Fitting a minibinder to molybdenum cofactor guanylyltransferase

How does a small protein get a grip on a surface that offers so little to hold? This site on molybdenum cofactor guanylyltransferase from Chitinimonas taiwanensis combines a helix rich in alanine and leucine with a neighboring strand and loops carrying polar and acidic groups. A binder has to cover the greasy parts while compensating any polar atoms it takes away from water. Every structure and effect described here comes from computation, not measurement.

The target: MKVDALILCGGAATRMQGLDKGLQRYQGQTLVEHALQACRAWPLGQVWVSANRNLDAYRSYGQPVLSDLRAGFPGPLAGIEAGLAASQAEALLVLPCDVLPYPANLLALLQAGLEDGVAVVSARDNARSHPAVCLLRSSQRAEIARRLDAGQRGVMRWQQAVGGREVWVAERLENRNTLDSLLDPA

The starting binder, a 67-residue helical design: DEEEEIRRFAERLARVLFRQAGDEAGRAKFVNDYKFDVKRSGDERARRFFRFFAAAVERRERRRRRQ

The predicted pose of the binder on its target:
Amino acid sequence: MKVDALILCGGAATRMQGLDKGLQRYQGQTLVEHALQACRAWPLGQVWVSANRNLDAYRSYGQPVLSDLRAGFPGPLAGIEAGLAASQAEALLVLPCDVLPYPANLLALLQAGLEDGVAVVSARDNARSHPAVCLLRSSQRAEIARRLDAGQRGVMRWQQAVGGREVWVAERLENRNTLDSLLDPA
Amino acid sequence: DEEEEIRRFAERLARVLFRQAGDEAGRAKFVNDYKFDVKRSGDERARRFFRFFAAAVERRERRRRRQ
Repeated sequence: MKVDALILCGGAATRMQGLDKGLQRYQGQTLVEHALQACRAWPLGQVWVSANRNLDAYRSYGQPVLSDLRAGFPGPLAGIEAGLAASQAEALLVLPCDVLPYPANLLALLQAGLEDGVAVVSARDNARSHPAVCLLRSSQRAEIARRLDAGQRGVMRWQQAVGGREVWVAERLENRNTLDSLLDPA
Repeated sequence: DEEEEIRRFAERLARVLFRQAGDEAGRAKFVNDYKFDVKRSGDERARRFFRFFAAAVERRERRRRRQ
């Protein structure tokens, strides 16, 4: 199975006082750098960064940058749509830049859950579900487009509607989506 | 049947590992890194699953050595 990856950096940054979350530093590296470093350890094809602002900054990391195909910042599902439009792989790994760590076995766990007849697999830890940490089949492009056309922007709701599966990750995945959370040690 | 589901998922994960890692040393590193993460977590469910996964990996390694 060929797998490409998409790092989501395009969300609203209301908890960051308007700052671009993906460019904020955690332990000496930007959040997007942490995600890119994790991807280098996995057997991936193409890796894209999803962003709708600061495009030159994101391009400076050496990976192609994709912006939403739709206006108005409709949320993470629009970033996934753009990734599916660009990807020629059978599946797309999706990683939010604001959730850390990236367990070394994450891709393998998600792939093990992506059995025949399963459209999407997301990560779950002891604390909660992480629907934006997921592996989805490229065949989901039409369903995602249909949902966006209907104003249905929720990632978890899409996954529930298509019978998505969750897989258990041993490590607790922490949200690094506020300025205070960027000060916590690893 | 919960144990059966754990065994099947553990076997699927082992299959993914053998497809992705080209040699025994790389697969051993994956298993050891996962073992360390499971120990650090302190989660008994994760330890149980890891035992099934490690057993599945070892069975596959033994078969490869005989070929």

All mutations are in the binder, and residues numbered above 100 belong to the target. Each variant is compared with the reference, the best design up to that point, beginning with the starting binder.

Does the Arg12Leu variant bind the target more tightly than the reference? No, predicted binding is far weaker. Arg12, on the binder's first helix, forms a salt bridge with Glu115 and a hydrogen bond to the backbone of Ala112. Leucine's side chain can do neither, which probably explains why the variant finds no reliable placement.

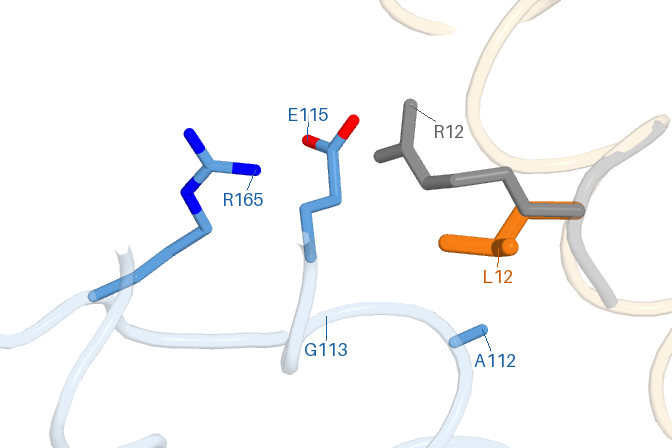
Arg12Leu laid onto the reference pose near Ala112, Glu115 and Arg165, with the old side chain gray, the new one orange and target residues blue. Dashes in these pictures mark polar contacts in a single prediction; the text follows the consensus of the predictions, so the two can differ.

Does Phe9Tyr + Gln20Leu + Asp43Asn + Arg64Lys do anything to binding? Yes, it greatly strengthens predicted binding, and this variant becomes the reference. On the first helix, Tyr9 keeps phenylalanine's contacts with Ala112 and Val167, reaches Gly113 and hydrogen bonds to the backbone of Leu109. Leu20 gives up a hydrogen bond to Gln111 and only grazes the target. In a loop, Asn43 keeps the bond to Asn126 and adds one to the backbone of Ala170, while Lys64 has no lasting contact. The new hydrogen bonds are plausible contributors, but the credit belongs to the set.

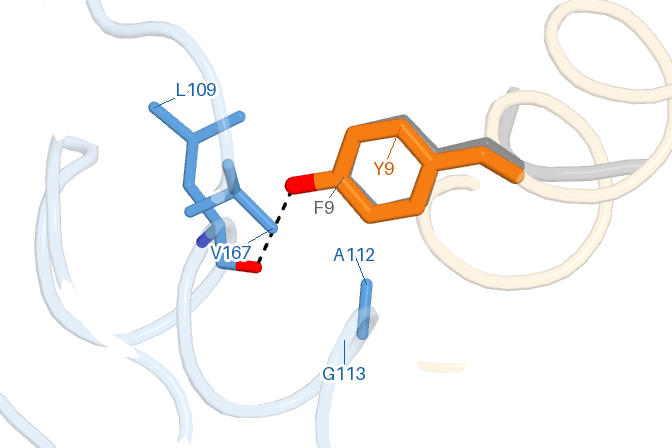
Phe9Tyr beside Leu109, Ala112, Gly113 and Val167.

Does Tyr9Trp compromise binding? Yes, severely, according to the prediction, which yields no trustworthy arrangement of the complex. Tyrosine fits between the target's helix and Val167 on the strand. The larger indole may not fit there, and it has no hydroxyl to offer Leu109.

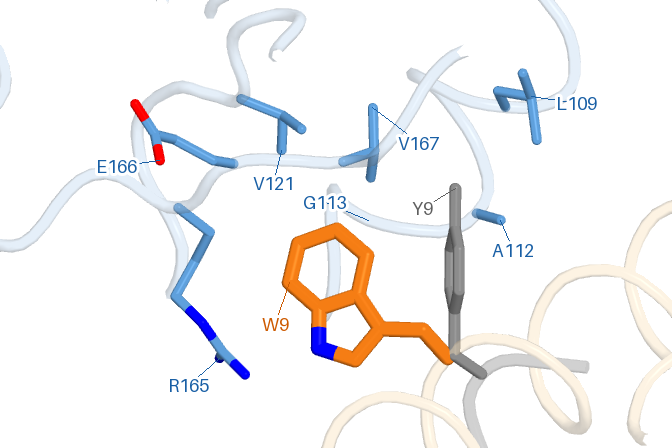
Tyr9Trp among target residues including Leu109, Ala112, Gly113 and Val167.

Does Tyr9His + Leu13Tyr + Val16Ile + Asn43Ser make this a better binder? No, it is predicted to be a much worse one, with no settled position on the target. Leu13 and Val16 normally lie against Ala108 and Ala112, where larger side chains could hold the helices apart. Shorter residues at 9 and 43 may also fall short of their hydrogen bond partners. Any of these could be responsible.

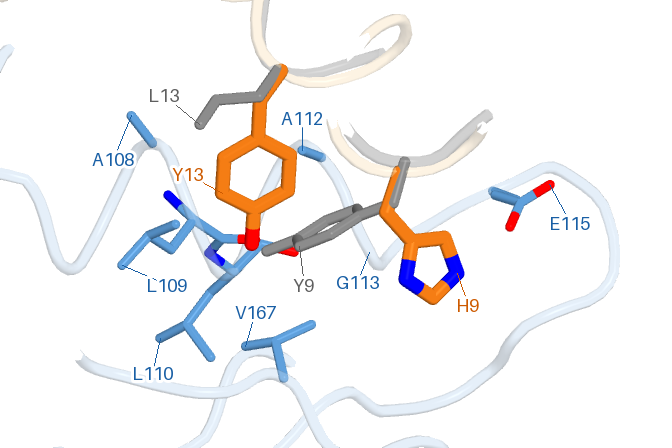
Leu13Tyr and Tyr9His laid onto the reference pose near Ala108, Leu109, Ala112 and Val167.

In which direction does Arg8Lys + Tyr9Ile + Arg12His + Ser41Phe push binding? Sharply downward in the prediction, leaving the docking uncertain. The set removes both Tyr9's and Arg12's hydrogen bonds to the target backbone, alters Arg8's salt bridge partner role with Glu115, and puts a large ring where Ser41 skims Ala170. Losing both backbone bonds is a likely cause, though neither is isolated here.

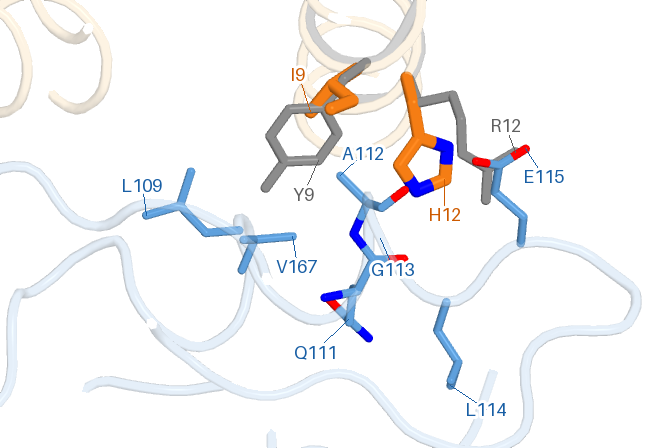
Arg12His and Tyr9Ile laid onto the reference pose near Leu109, Ala112, Glu115 and Val167.

Does Leu13Lys + Val16Tyr + Val38Ile + Ser41Asn tighten the binder's hold? No, the modelled hold is far weaker, and no dependable complex emerges. Lysine brings a charge to the nonpolar patch of Ala108, Leu109 and Ala112, and tyrosine adds bulk next door. These seem likelier culprits than the changes at 38 and 41, second-helix positions that only brush Ala170.

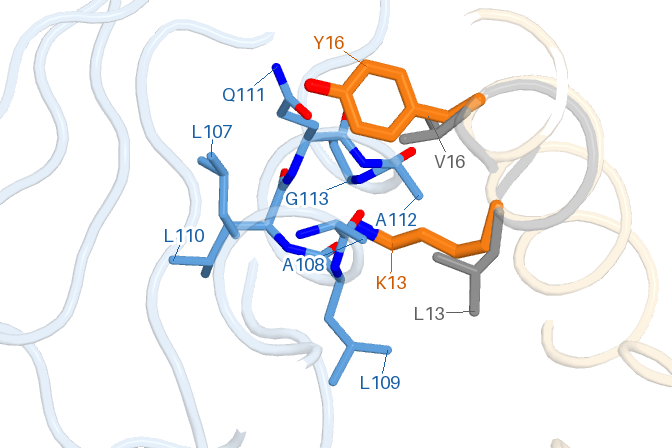
Val16Tyr and Leu13Lys laid onto the reference pose near Ala108, Leu109, Gln111 and Ala112.

Does Ala46Leu have any effect on binding? Yes, it strengthens predicted binding considerably and gives us a new reference. On the third helix, alanine reaches only Ala170, whereas leucine also rests against Trp168. Ser41 gains a backbone hydrogen bond to Asn126, while the binder's Arg40 loses a salt bridge with Glu171. Covering more nonpolar surface appears to be worth that trade.

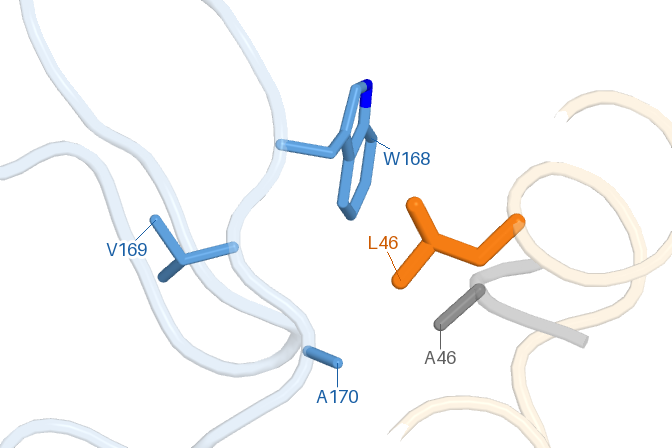
Ala46Leu beside Trp168, Val169 and Ala170.

Is binding compromised by Arg19Glu + Gly22Pro + Phe49Leu + Glu58Ala? It isn't; predicted binding improves, and this variant takes over as the reference. None of the original residues contacts the target steadily, and among the replacements only Glu19 brushes it, at Gln111. Leu20 now also meets Leu107. Proline might stiffen its loop, but the contacts do not clearly explain the gain.

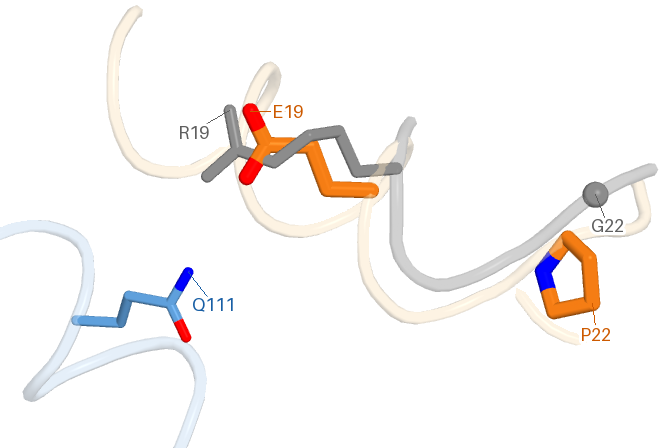
Arg19Glu and Gly22Pro, shown with the target's Gln111.

Is the binder any better with Asp37Ser? No, it is expected to bind about the same, so the reference stands. Asp37, on the second helix, sits against the similarly negative Glu171. Serine removes that repulsion but keeps only a glancing contact with Ala170 and Glu171. The effects may cancel, or both may be small.

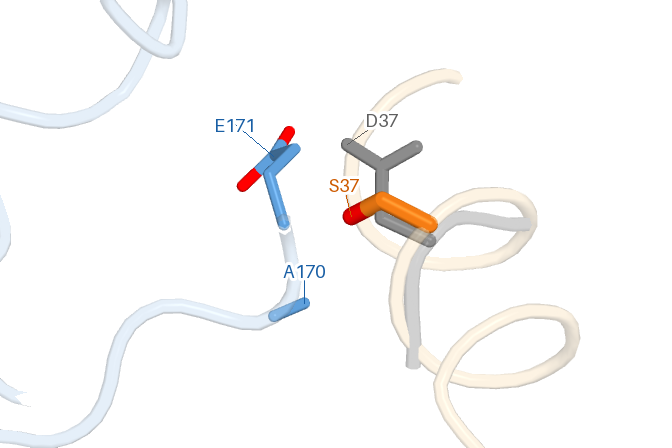
Asp37Ser beside Ala170 and Glu171.

Which way does Leu13Arg move binding? Steeply downward in the model, which can no longer place the binder with confidence. Leucine covers Ala108, Leu109 and Ala112, none of which offers an opposite charge for arginine. This single mutation suggests that the earlier lysine could have been enough to undo its variant.

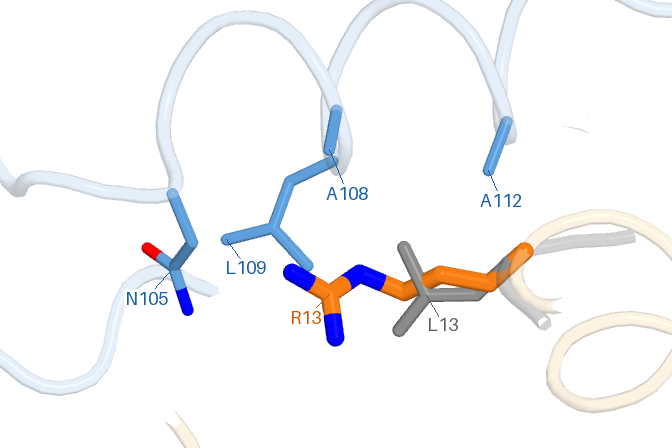
Leu13Arg laid near Asn105, Ala108, Leu109 and Ala112.

Does the Val16His variant bind more tightly? No, its computed binding is much weaker. Histidine stays against Gln111 and Ala112 and even hydrogen bonds to the backbone of Gln111, but it loses valine's contact with Ala108, and Leu20 leaves Leu107. The new bond apparently cannot pay for the poorer nonpolar fit.

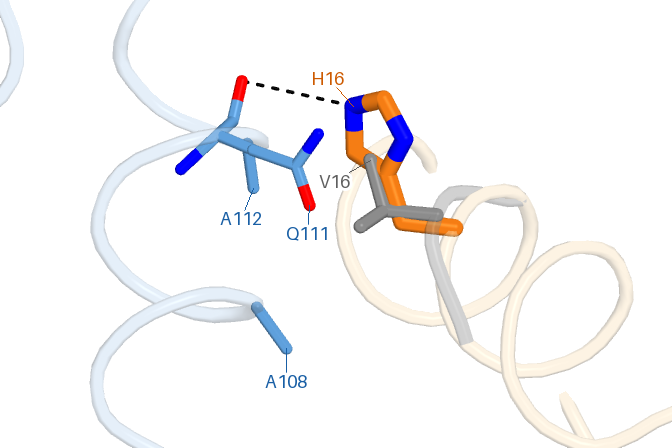
Val16His beside Ala108, Gln111 and Ala112.

Does Tyr9Phe + Asp37Tyr + Val38Leu + Leu46Arg change binding at all? Yes, it is predicted to weaken it greatly. Phe9 cannot hydrogen bond to Leu109. Tyr37 gains a bond to Glu171 and Leu38 reaches Trp168, while Arg46 leaves Ala170 and bonds to Asn126. Meanwhile Ser41 and Asn43 both lose their bonds to Asn126. The new contacts seem a poor exchange, though no single mutation can be blamed.

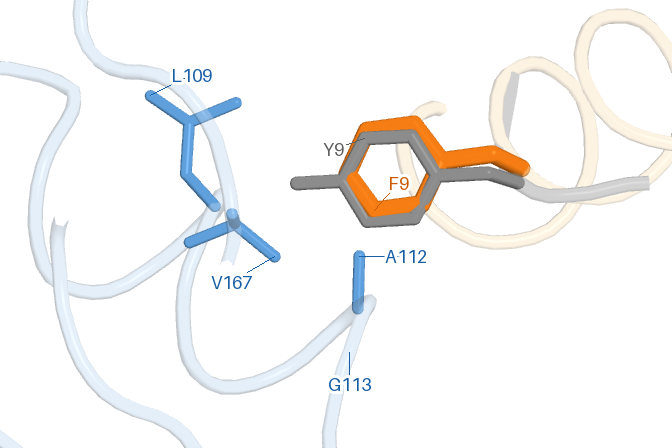
Tyr9Phe beside Leu109, Ala112, Gly113 and Val167.

Does Arg12His + Tyr34Arg + Val38Ile + Ser41Ile harm binding? Yes, badly in the prediction, with no convincing docked structure. Histidine is shorter than arginine and mostly uncharged, so it is a poor partner for Glu115, consistent with the leucine result at 12. Putting a charge at 34, near Leu109, or crowding Ser41's place against Ala170 may also contribute.

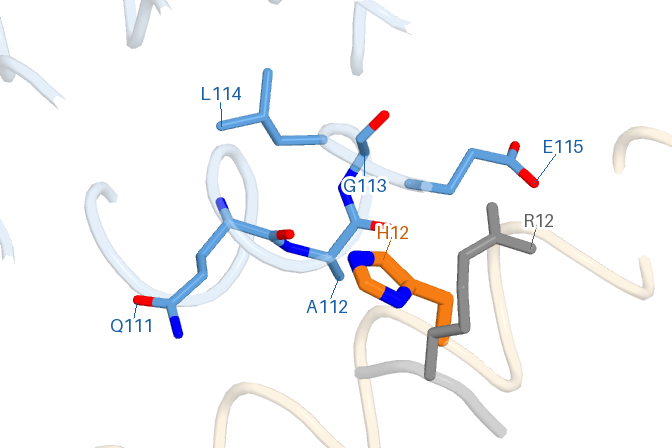
Arg12His laid onto the reference pose near Ala112, Gly113 and Glu115.

Does Tyr9Leu make for a better binder? No, a worse one by prediction. Leucine still touches Ala112 and Val167, but loses Gly113 and the hydrogen bond to Leu109, and Asp37 slips away from Glu171. Nonpolar contact seems to do only part of tyrosine's job.

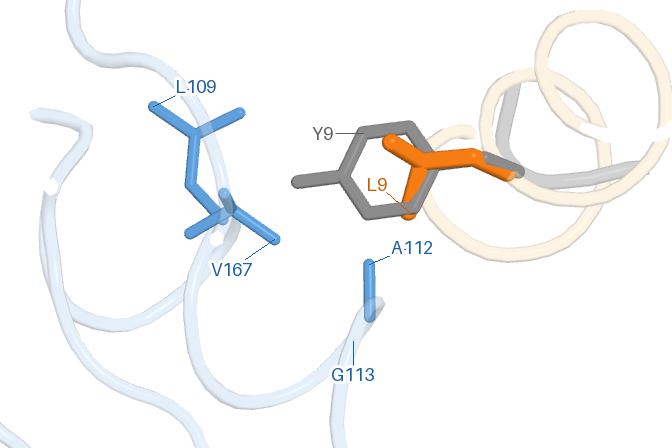
Tyr9Leu beside Leu109, Ala112, Gly113 and Val167.

In which direction does Leu46Ala send binding? Downward, as computed. Returning to alanine keeps Ala170 but gives up Trp168 and Ser41's backbone bond to Asn126, while Tyr9 shifts its packing from Gly113 to Leu109. Arg40 recovers its salt bridge with Glu171, apparently without making up the difference.

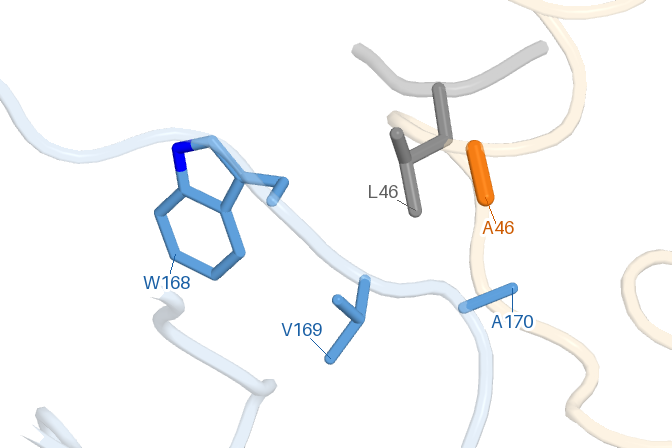
Leu46Ala beside Trp168, Val169 and Ala170.

Does Phe30Ala + Ser41Thr + Asn43Ile + Leu46Asn bind more tightly than the reference? No, predicted binding is essentially unchanged, and the reference stays. Ala30 loses phenylalanine's contacts with Asn105 and Ala108, Ile43 leans on Asn126 without a hydrogen bond, and Asn46 touches only Ala170. However, Thr41 bonds to the backbone of Ala170, the binder's Tyr34 settles against Asn105, and Arg40 pairs with Glu171. These gains may offset the losses, suggesting that this region has more than one workable arrangement.

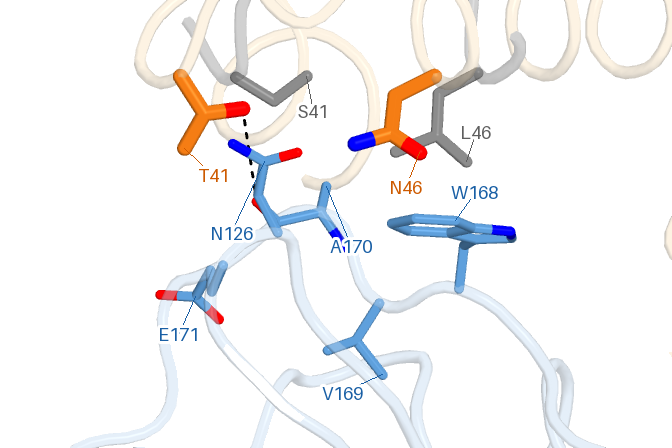
Leu46Asn and Ser41Thr near Asn126, Trp168, Ala170 and Glu171.

The best design overall carries Phe9Tyr + Arg19Glu + Gln20Leu + Gly22Pro + Asp43Asn + Ala46Leu + Phe49Leu + Glu58Ala + Arg64Lys. It is predicted to bind far better than the start, through a confidently modelled interface.

Its sequence: DEEEEIRRYAERLARVLFELAPDEAGRAKFVNDYKFDVKRSGNERLRRLFRFFAAAVARRERRKRRQ

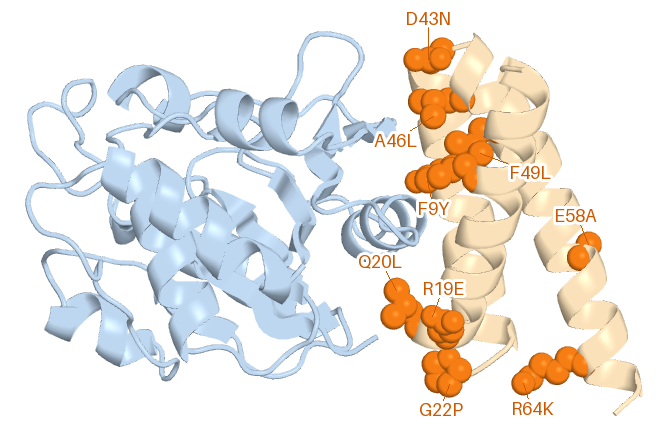
The final complex, with the target pale blue, the binder pale orange and side chains that differ from the start as orange spheres.

So what does this target want? The predictions favor a first helix fitted closely to the target's helix around Ala108 and Ala112. That means tyrosine at binder position 9 to bond to the Leu109 backbone, arginine at 12 to engage Glu115 and the Ala112 backbone, and modest nonpolar side chains at 13 and 16, with Leu20 extending the contact to Leu107 and the target's Pro43. They disfavor tryptophan or leucine at 9, leucine at 12, a positive charge at 13 and histidine at 16, even when it adds a hydrogen bond.

On the other side of the interface, they favor leucine over alanine at 46, covering Trp168 and Ala170, with Ser41 and Asn43 bonding to Asn126. This region looks more forgiving: serine can replace Asp37, and positions 30, 41, 43 and 46 can change together with little predicted cost.